Designing a minibinder against ApaG

A protein surface built largely of beta strands poses a chemical problem: its exposed polar groups already have water as a partner, and a binder must repay the cost of displacing that water while fitting among both oily and charged side chains. The target here is the Co2+/Mg2+ efflux protein ApaG from Gemmatimonadota, possibly one domain of it.

Target sequence: MEVDLAVVADAANVSQEGKLNILGVFDTIWAREFPFRHAAMVFVLRVRADFTDQGSHQLEIRLMDADGAQLFKAEGPLKVPGGPPGRPIKPHVIMGLSGISFPRPGDYSFEVMIDEHHLKSVPLWVMAAPGPRGDYA

Starting binder, 66 residues: DEEEDEDIELRLRIEAPADQPGELKAAIYFSNAEDEEYRQASSRAFPEPVGEEDGRRYFELVVRLR

Backbone model:
């Protein structure tokens, strides 16, 4: 199994036809003060699997800060359903995060592991924003 | 062991520091197939905490395919 798509975005859903919609992909947050609470975001993960991957797998998603400390961890079994041989199966995981506090600017990341294998690191840069007035310069 | 294992596509234990300010909410959506007849997993609302231990809060999130 491997990661087909992993992004941070403003919103995401799955259409009635089964298509993944992602709105407002971003990798940077600007904030004027810290700690900063971000109102809402989604982490979107699409996994590419085939029929030999059918069964239960251990999924782990961590949000790490710049010092390697964990702000958030989700872990547990992911059941991959069966499919016809030779056809990929692409489960979508949309994880919505509301009110996450970022204590300081820095290089944060979402880290994805499946069955003890690290598959993806998705950066999220949190920057100190200049004010609209009285800027740095 | 009654009905859960048959319908569950994703089960997550979520942990966060108990002192994380504000509200931590998580929702997970699961969709099965892209190239075949349409299938869709249901989303989950933010769960209640199931416990708190050593300065951490724990949540369980279960996504069922329907």
């Amino acid at each position: 199994m491997e990661v087909d798509l992993a992004v941070v975005a403003d919103a995401a859903n799955v259409s009635q036809e089964g298509k993944l919609n992602i709105l407002g992909v971003f990798d940077t947050i600007w904030a004027r003060e810290f700690p900063f609470r971000h109102a809402a975001m989604v982490f979107v993960l699409r996994v590419r699997a085939d029929f030999t991957d059918q069964g239960s797998h251990q999924l782990e998603i961590r949000l790490m800060d710049a010092d390697g400390a964990q702000l958030f961890k989700a872990e547990g079994p992911l059941k991959v359903p069966g499919g016809p041989p030779g056809r990929p199966i692409k489960p979508h995981v949309i994880m919505g995060l509301s009110g996450i506090s970022f204590p300081r600017p820095g290089d944060y990341s979402f880290e994805v592991m499946i069955d003890e294998h690290h598959l993806k690191s998705v950066p999220l840069w949190v920057m100190a924003a200049p004010g609209p007035r009285g800027d740095y310069a | 062991d009654e009905e859960e294992d048959e319908d569950i596509e994703l089960r997550l234990r979520i942990e966060a520091p108990a002192d994380q300010p504000g509200e931590l909410k998580a929702a997970i959506y699961f969709s099965n197939a892209e190239d075949e007849e349409y299938r869709q997993a249901s989303s989950r609302a933010f769960p209640e905490p199931v416990g708190e231990e050593d300065g951490r809060r724990y949540f369980e999130l279960v996504v069922r395919l329907r």

All structures and outcomes are computed rather than measured, with each effect resting on how a prediction model rates the interface. Each step changes the template, meaning the best design so far. Changes are always to the binder.

Problem 1. The starting binder has no reliable placement on the target, so Y29, in its second strand, has no assignable contacts. What does Y to W at position 29 do?

Solution. The variant underperforms in silico and is dropped. It too lacks a reliable placement, so contacts cannot explain the result.

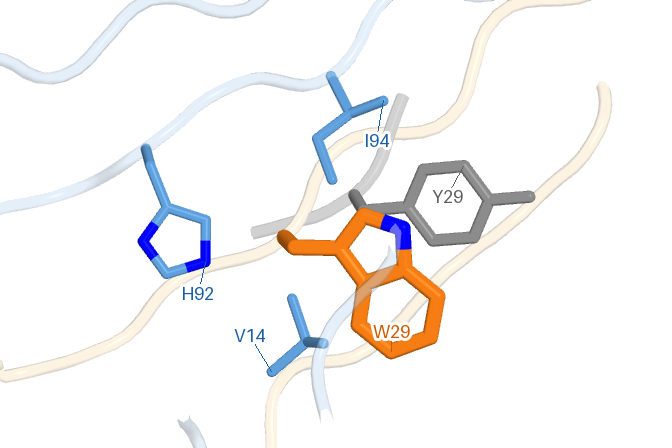
Y to W at position 29 with target V14, H92 and I94; in close-ups the old side chain is gray, the new one orange and target residues blue. Only one of the repeated predictions is pictured each time, with dashes for its possible hydrogen bonds; the description keeps to bonds found in a majority of the models.

Problem 2. Binder loop residues E34 and E36 likewise have no defined partners. What follows from E to L at position 34 and E to S at position 36?

Solution. The pair brings a predicted gain and enters the template. The binder now settles into place, with L34 against target R87 and S36 grazing target E17. Shedding negative charge or adding nonpolar surface may help, but neither change is isolated.

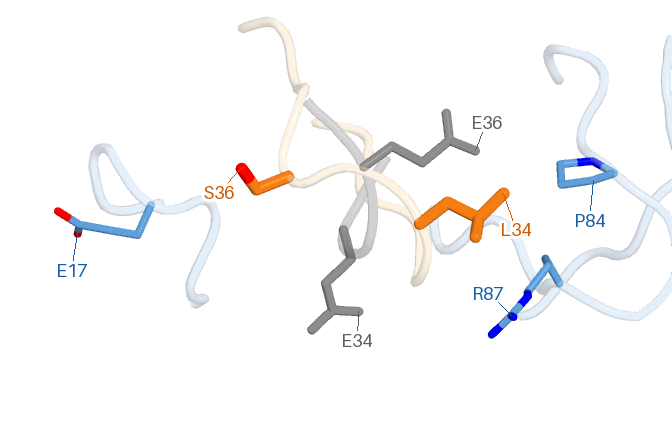
E to L at position 34 and E to S at position 36, with the designs superposed beside target E17, P84 and R87.

Problem 3. L10, in the binder's first strand, rests on target L78 and V93, while A26 brushes target I94 and M95. How do L to V at position 10 and A to V at position 26 fare?

Solution. The modelled interaction gets much weaker, and the template stands. The binder loses its defined position, perhaps because valine is too short at 10 or too bulky at 26.

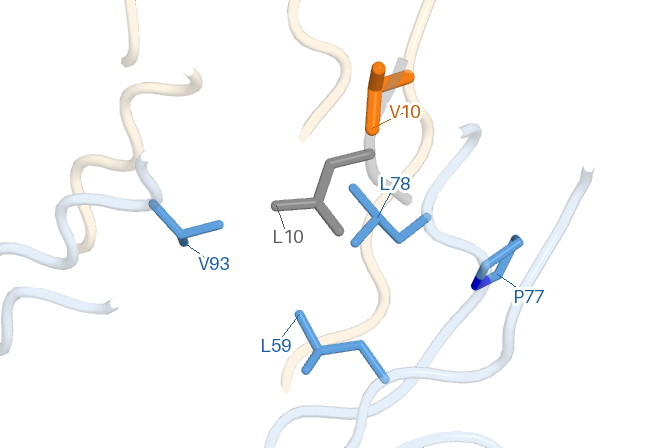
L to V at position 10, with the designs superposed beside target L59, P77, L78 and V93.

Problem 4. Binder K25 shares a backbone hydrogen bond with target G96. What about K to R at position 25?

Solution. This change is expected to hurt and is set aside. The charge is conserved, yet the placement becomes uncertain, which a backbone contact does not explain.

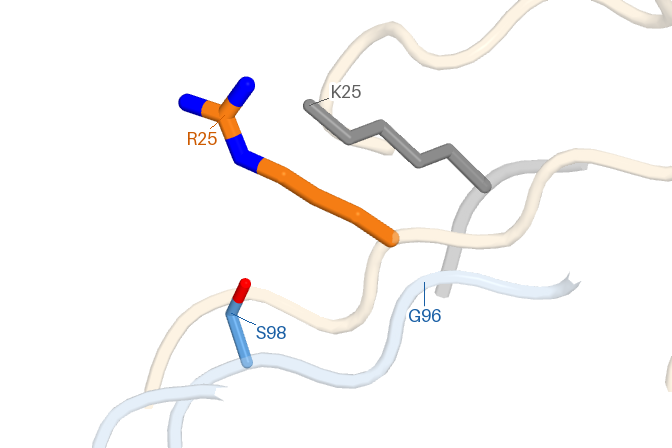
K to R at position 25, with the designs superposed beside target G96 and S98.

Problem 5. Binder E15 meets target K73 through a backbone hydrogen bond and a salt bridge, and A33 skims target R87 and P88. What comes of E to D at position 15 with A to F at position 33?

Solution. The variant is predicted to bind worse and is discarded. No dependable complex emerges. The shorter aspartate may reach K73 poorly, or phenylalanine may crowd the loop.

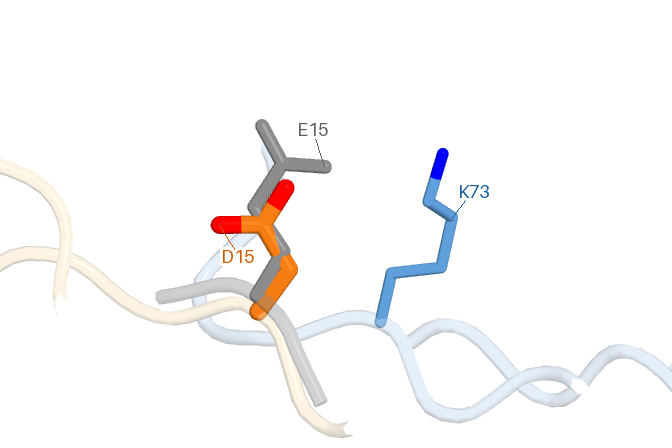
E to D at position 15 with target K73.

Problem 6. The backbone of binder E23 pairs with that of target S98. Does E to K at position 23 matter?

Solution. It outperforms the template in silico and is kept. The S98 bond persists, while binder L34 shifts from target R87 to G82 and G83. Lysine gains no contact, so a less negative overall charge is only a possible reason.

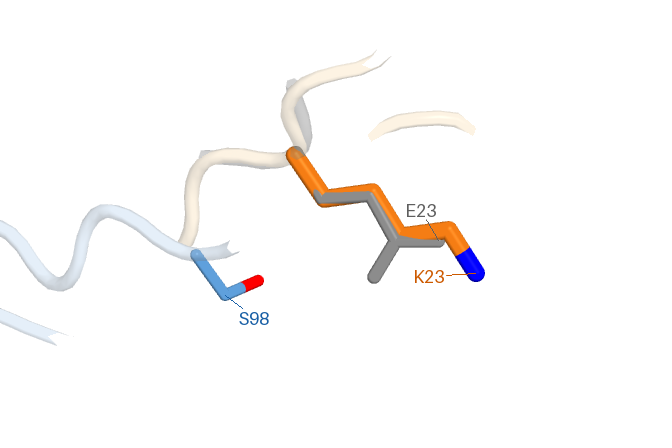
E to K at position 23 with target S98.

Problem 7. Binder E6 lightly touches target K79, and L24 nestles among target F72, M95 and L97. What happens with E to M at position 6 and L to A at position 24?

Solution. A large predicted loss rules the pair out. The binder is no longer placed with confidence. Withdrawing leucine from an oily patch is a plausible cause, though position 6 may contribute.

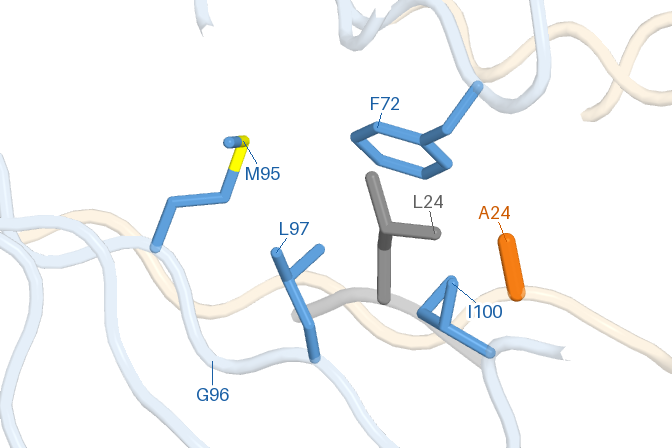
L to A at position 24 with target F72, M95, G96, L97 and I100.

Problem 8. Binder N32, in a loop, hydrogen bonds to the backbone of target P88. How does N to G at position 32 fare?

Solution. It is predicted to bind far worse, so N32 stays. The complex becomes ill defined, probably because glycine removes the bonding side chain and loosens the loop.

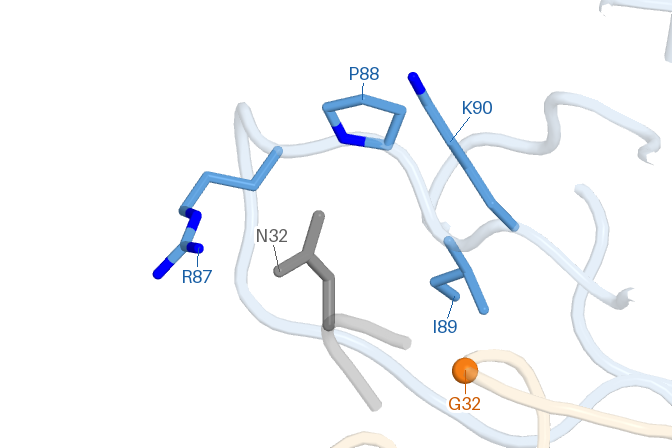
N to G at position 32, with the designs superposed beside target R87, P88, I89 and K90.

Problem 9. I14, in the binder's first strand, lies against target A74. What does I to L at position 14 do?

Solution. The modelled interaction gets weaker, and I14 remains. Leucine still touches A74, so the contacts give no reason. Isoleucine branches nearer the backbone, which may suit a strand better.

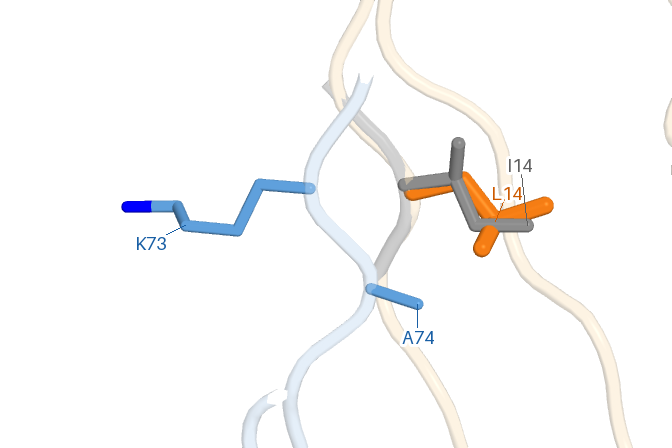
I to L at position 14 with target K73 and A74.

Problem 10. S31, in the binder's second strand, shares a backbone hydrogen bond with target K90. What about S to E at position 31?

Solution. The change is expected to help and is carried forward. Glutamate keeps that bond, lies along target K90 and H92, and hydrogen bonds to H92, while binder F30 picks up target L78. A longer, negative side chain plausibly suits these lysine and histidine neighbours.

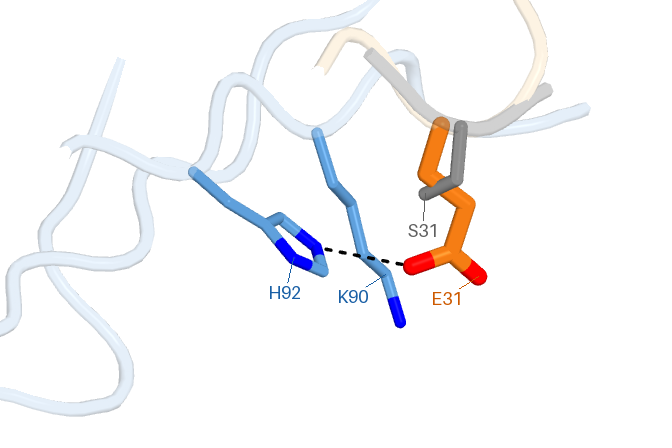
S to E at position 31 with target K90 and H92.

Problem 11. Binder A27 pairs with the backbone of target I94. Y29 pairs with that of target H92 and leans on target V14, G18 and H92. What follows from A to I at position 27 with Y to A at position 29?

Solution. The pair underperforms in silico and is not kept. The backbone bonds survive, but A29 packs only against V14, suggesting that the ring's coverage is missed.

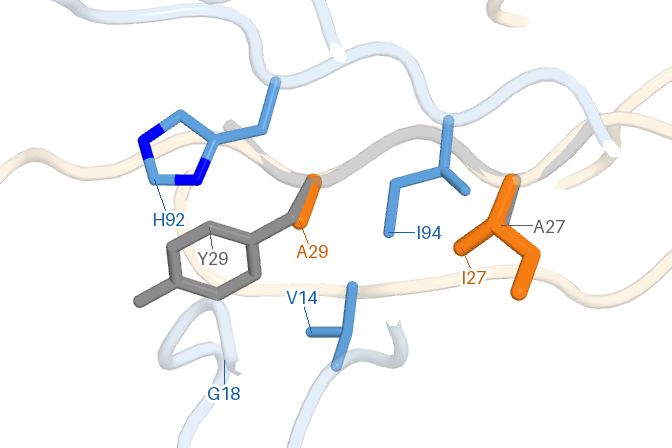
Y to A at position 29 and A to I at position 27 with target V14, G18, H92 and I94.

Problem 12. In the template, Y29 still covers target V14, G18 and H92. What does Y to A at position 29 do alone?

Solution. The predicted loss is large, and tyrosine stays. Packing against G18 and H92 again disappears, and binder A33 and Y38 also leave target P81. The ring seems to anchor this region, and I27 apparently cushions its removal in step 11.

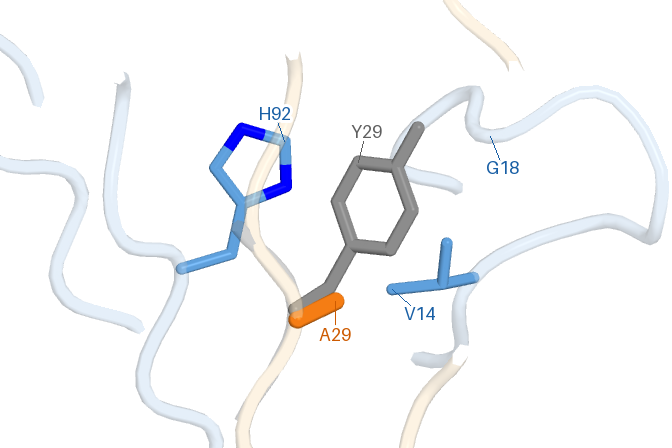
Y to A at position 29 with target V14, G18 and H92.

Problem 13. E9, in the binder's first strand, makes only glancing contact with target P77, L78 and K79. How does E to L at position 9 fare?

Solution. The modelled interaction gets stronger, and L9 joins the template. It forms a backbone hydrogen bond with K79, so leucine may act by steadying the strand for pairing.

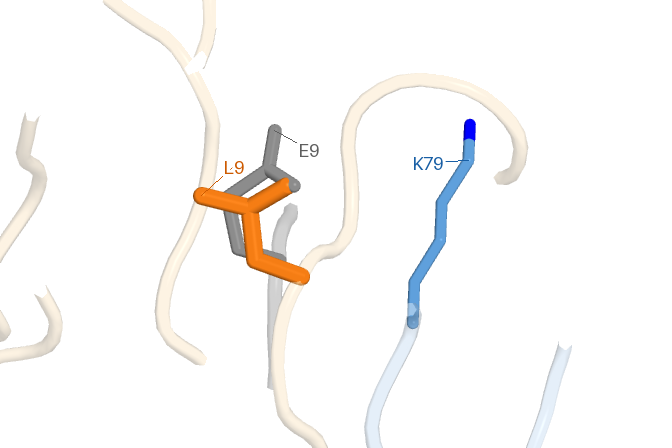
E to L at position 9 with target K79.

Problem 14. In the binder's loops, G22 has a backbone bond to target G99, L34 has one to target G82 and touches G82, G83 and P84, and P47 has no lasting partner. What comes of G to I at position 22, L to A at position 34 and P to A at position 47?

Solution. The variant is predicted to bind better and becomes the template. I22 trades the G99 bond for packing against target F72, L97 and I100. A34 keeps the G82 bond and G83 contact, and A47 stays unengaged. Binder L24 loses target M95, F46 loses target S98, and E31 loses its hydrogen bond to target H92. Burying I22 may outweigh these losses, but the changes are not tested separately.

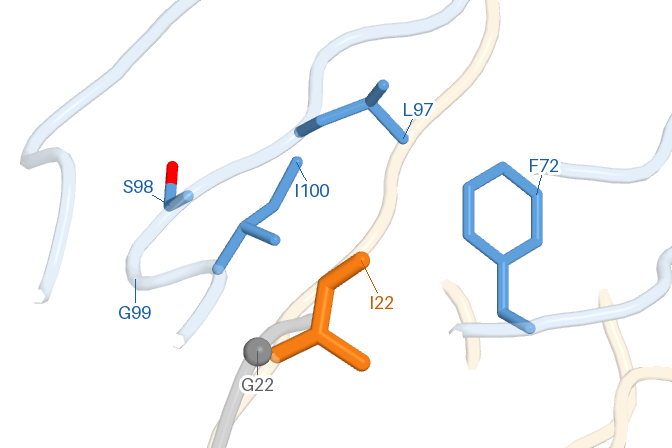
G to I at position 22 with target F72, L97, S98, G99 and I100.

Problem 15. Binder A27 meets target I94 through the backbone. What does A to I at position 27 do alone?

Solution. Predicted binding is essentially unchanged, so A27 stays. Isoleucine keeps the bond and adds packing against I94, and binder I14 reaches target F72. Extra contacts evidently need not improve the prediction.

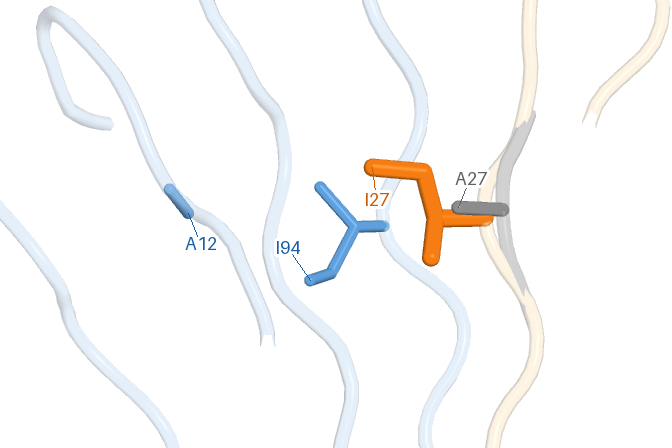
A to I at position 27 with target A12 and I94.

Problem 16. Binder L9 pairs with the backbone of target K79, L10 touches target L78, and K25 both pairs with and rests on target G96. What happens with L to M at position 9, L to S at position 10 and K to L at position 25?

Solution. The result is a predicted loss, and the template stands. Those contacts persist, S10 bonds to the backbone of target P77, and binder I28 reaches target L78. Binder L12 slides from target A74 to G76, E6 loses its bond to target K79, and R11 stops packing against P77. Serine may cover L78 poorly, though any of the changes could be responsible.

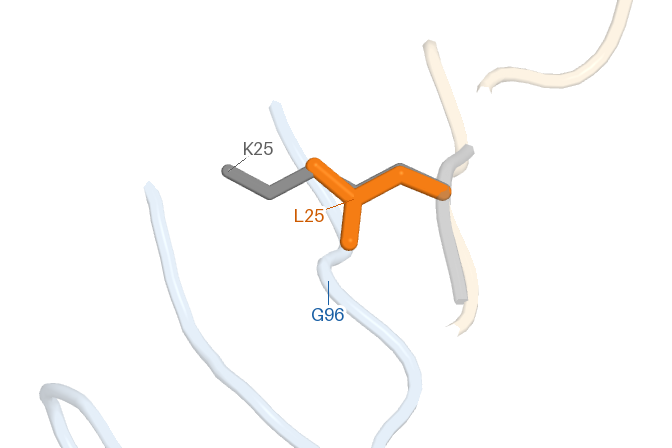
K to L at position 25 with target G96.

The best design comes from step 14. It has a confidently modelled interface and is predicted to bind far better than the start.

Final sequence: DEEEDEDILLRLRIEAPADQPIKLKAAIYFENAADSEYRQASSRAFAEPVGEEDGRRYFELVVRLR

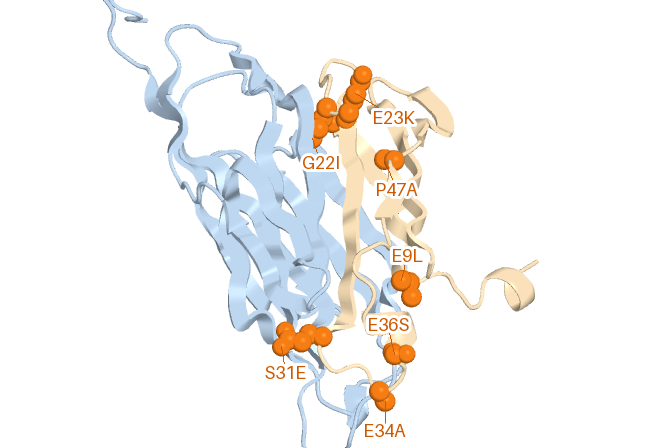
The final complex, with the target pale blue, the binder pale orange and side chains that differ from the start as orange spheres.

The predictions favor a binder that pairs backbone to backbone with two target strands. Binder positions 9, 11, 13 and 15 follow target K79 to K73, while the odd positions from 23 to 31 follow target S98 to K90.

They also favor sizeable aliphatic side chains over oily patches, with binder L10 on target L78 and binder I22 and L24 on target F72 and L97, although that evidence comes from grouped changes. Single changes support tyrosine at 29, a hydrogen-bonding asparagine at 32, glutamate at 31 beside target K90 and H92, leucine at 9 and lysine at 23.

The predictions argue most strongly against trimming binder Y29 or N32, and probably L10 or L24. Even close substitutes, such as leucine at 14 or arginine at 25, are expected to hurt.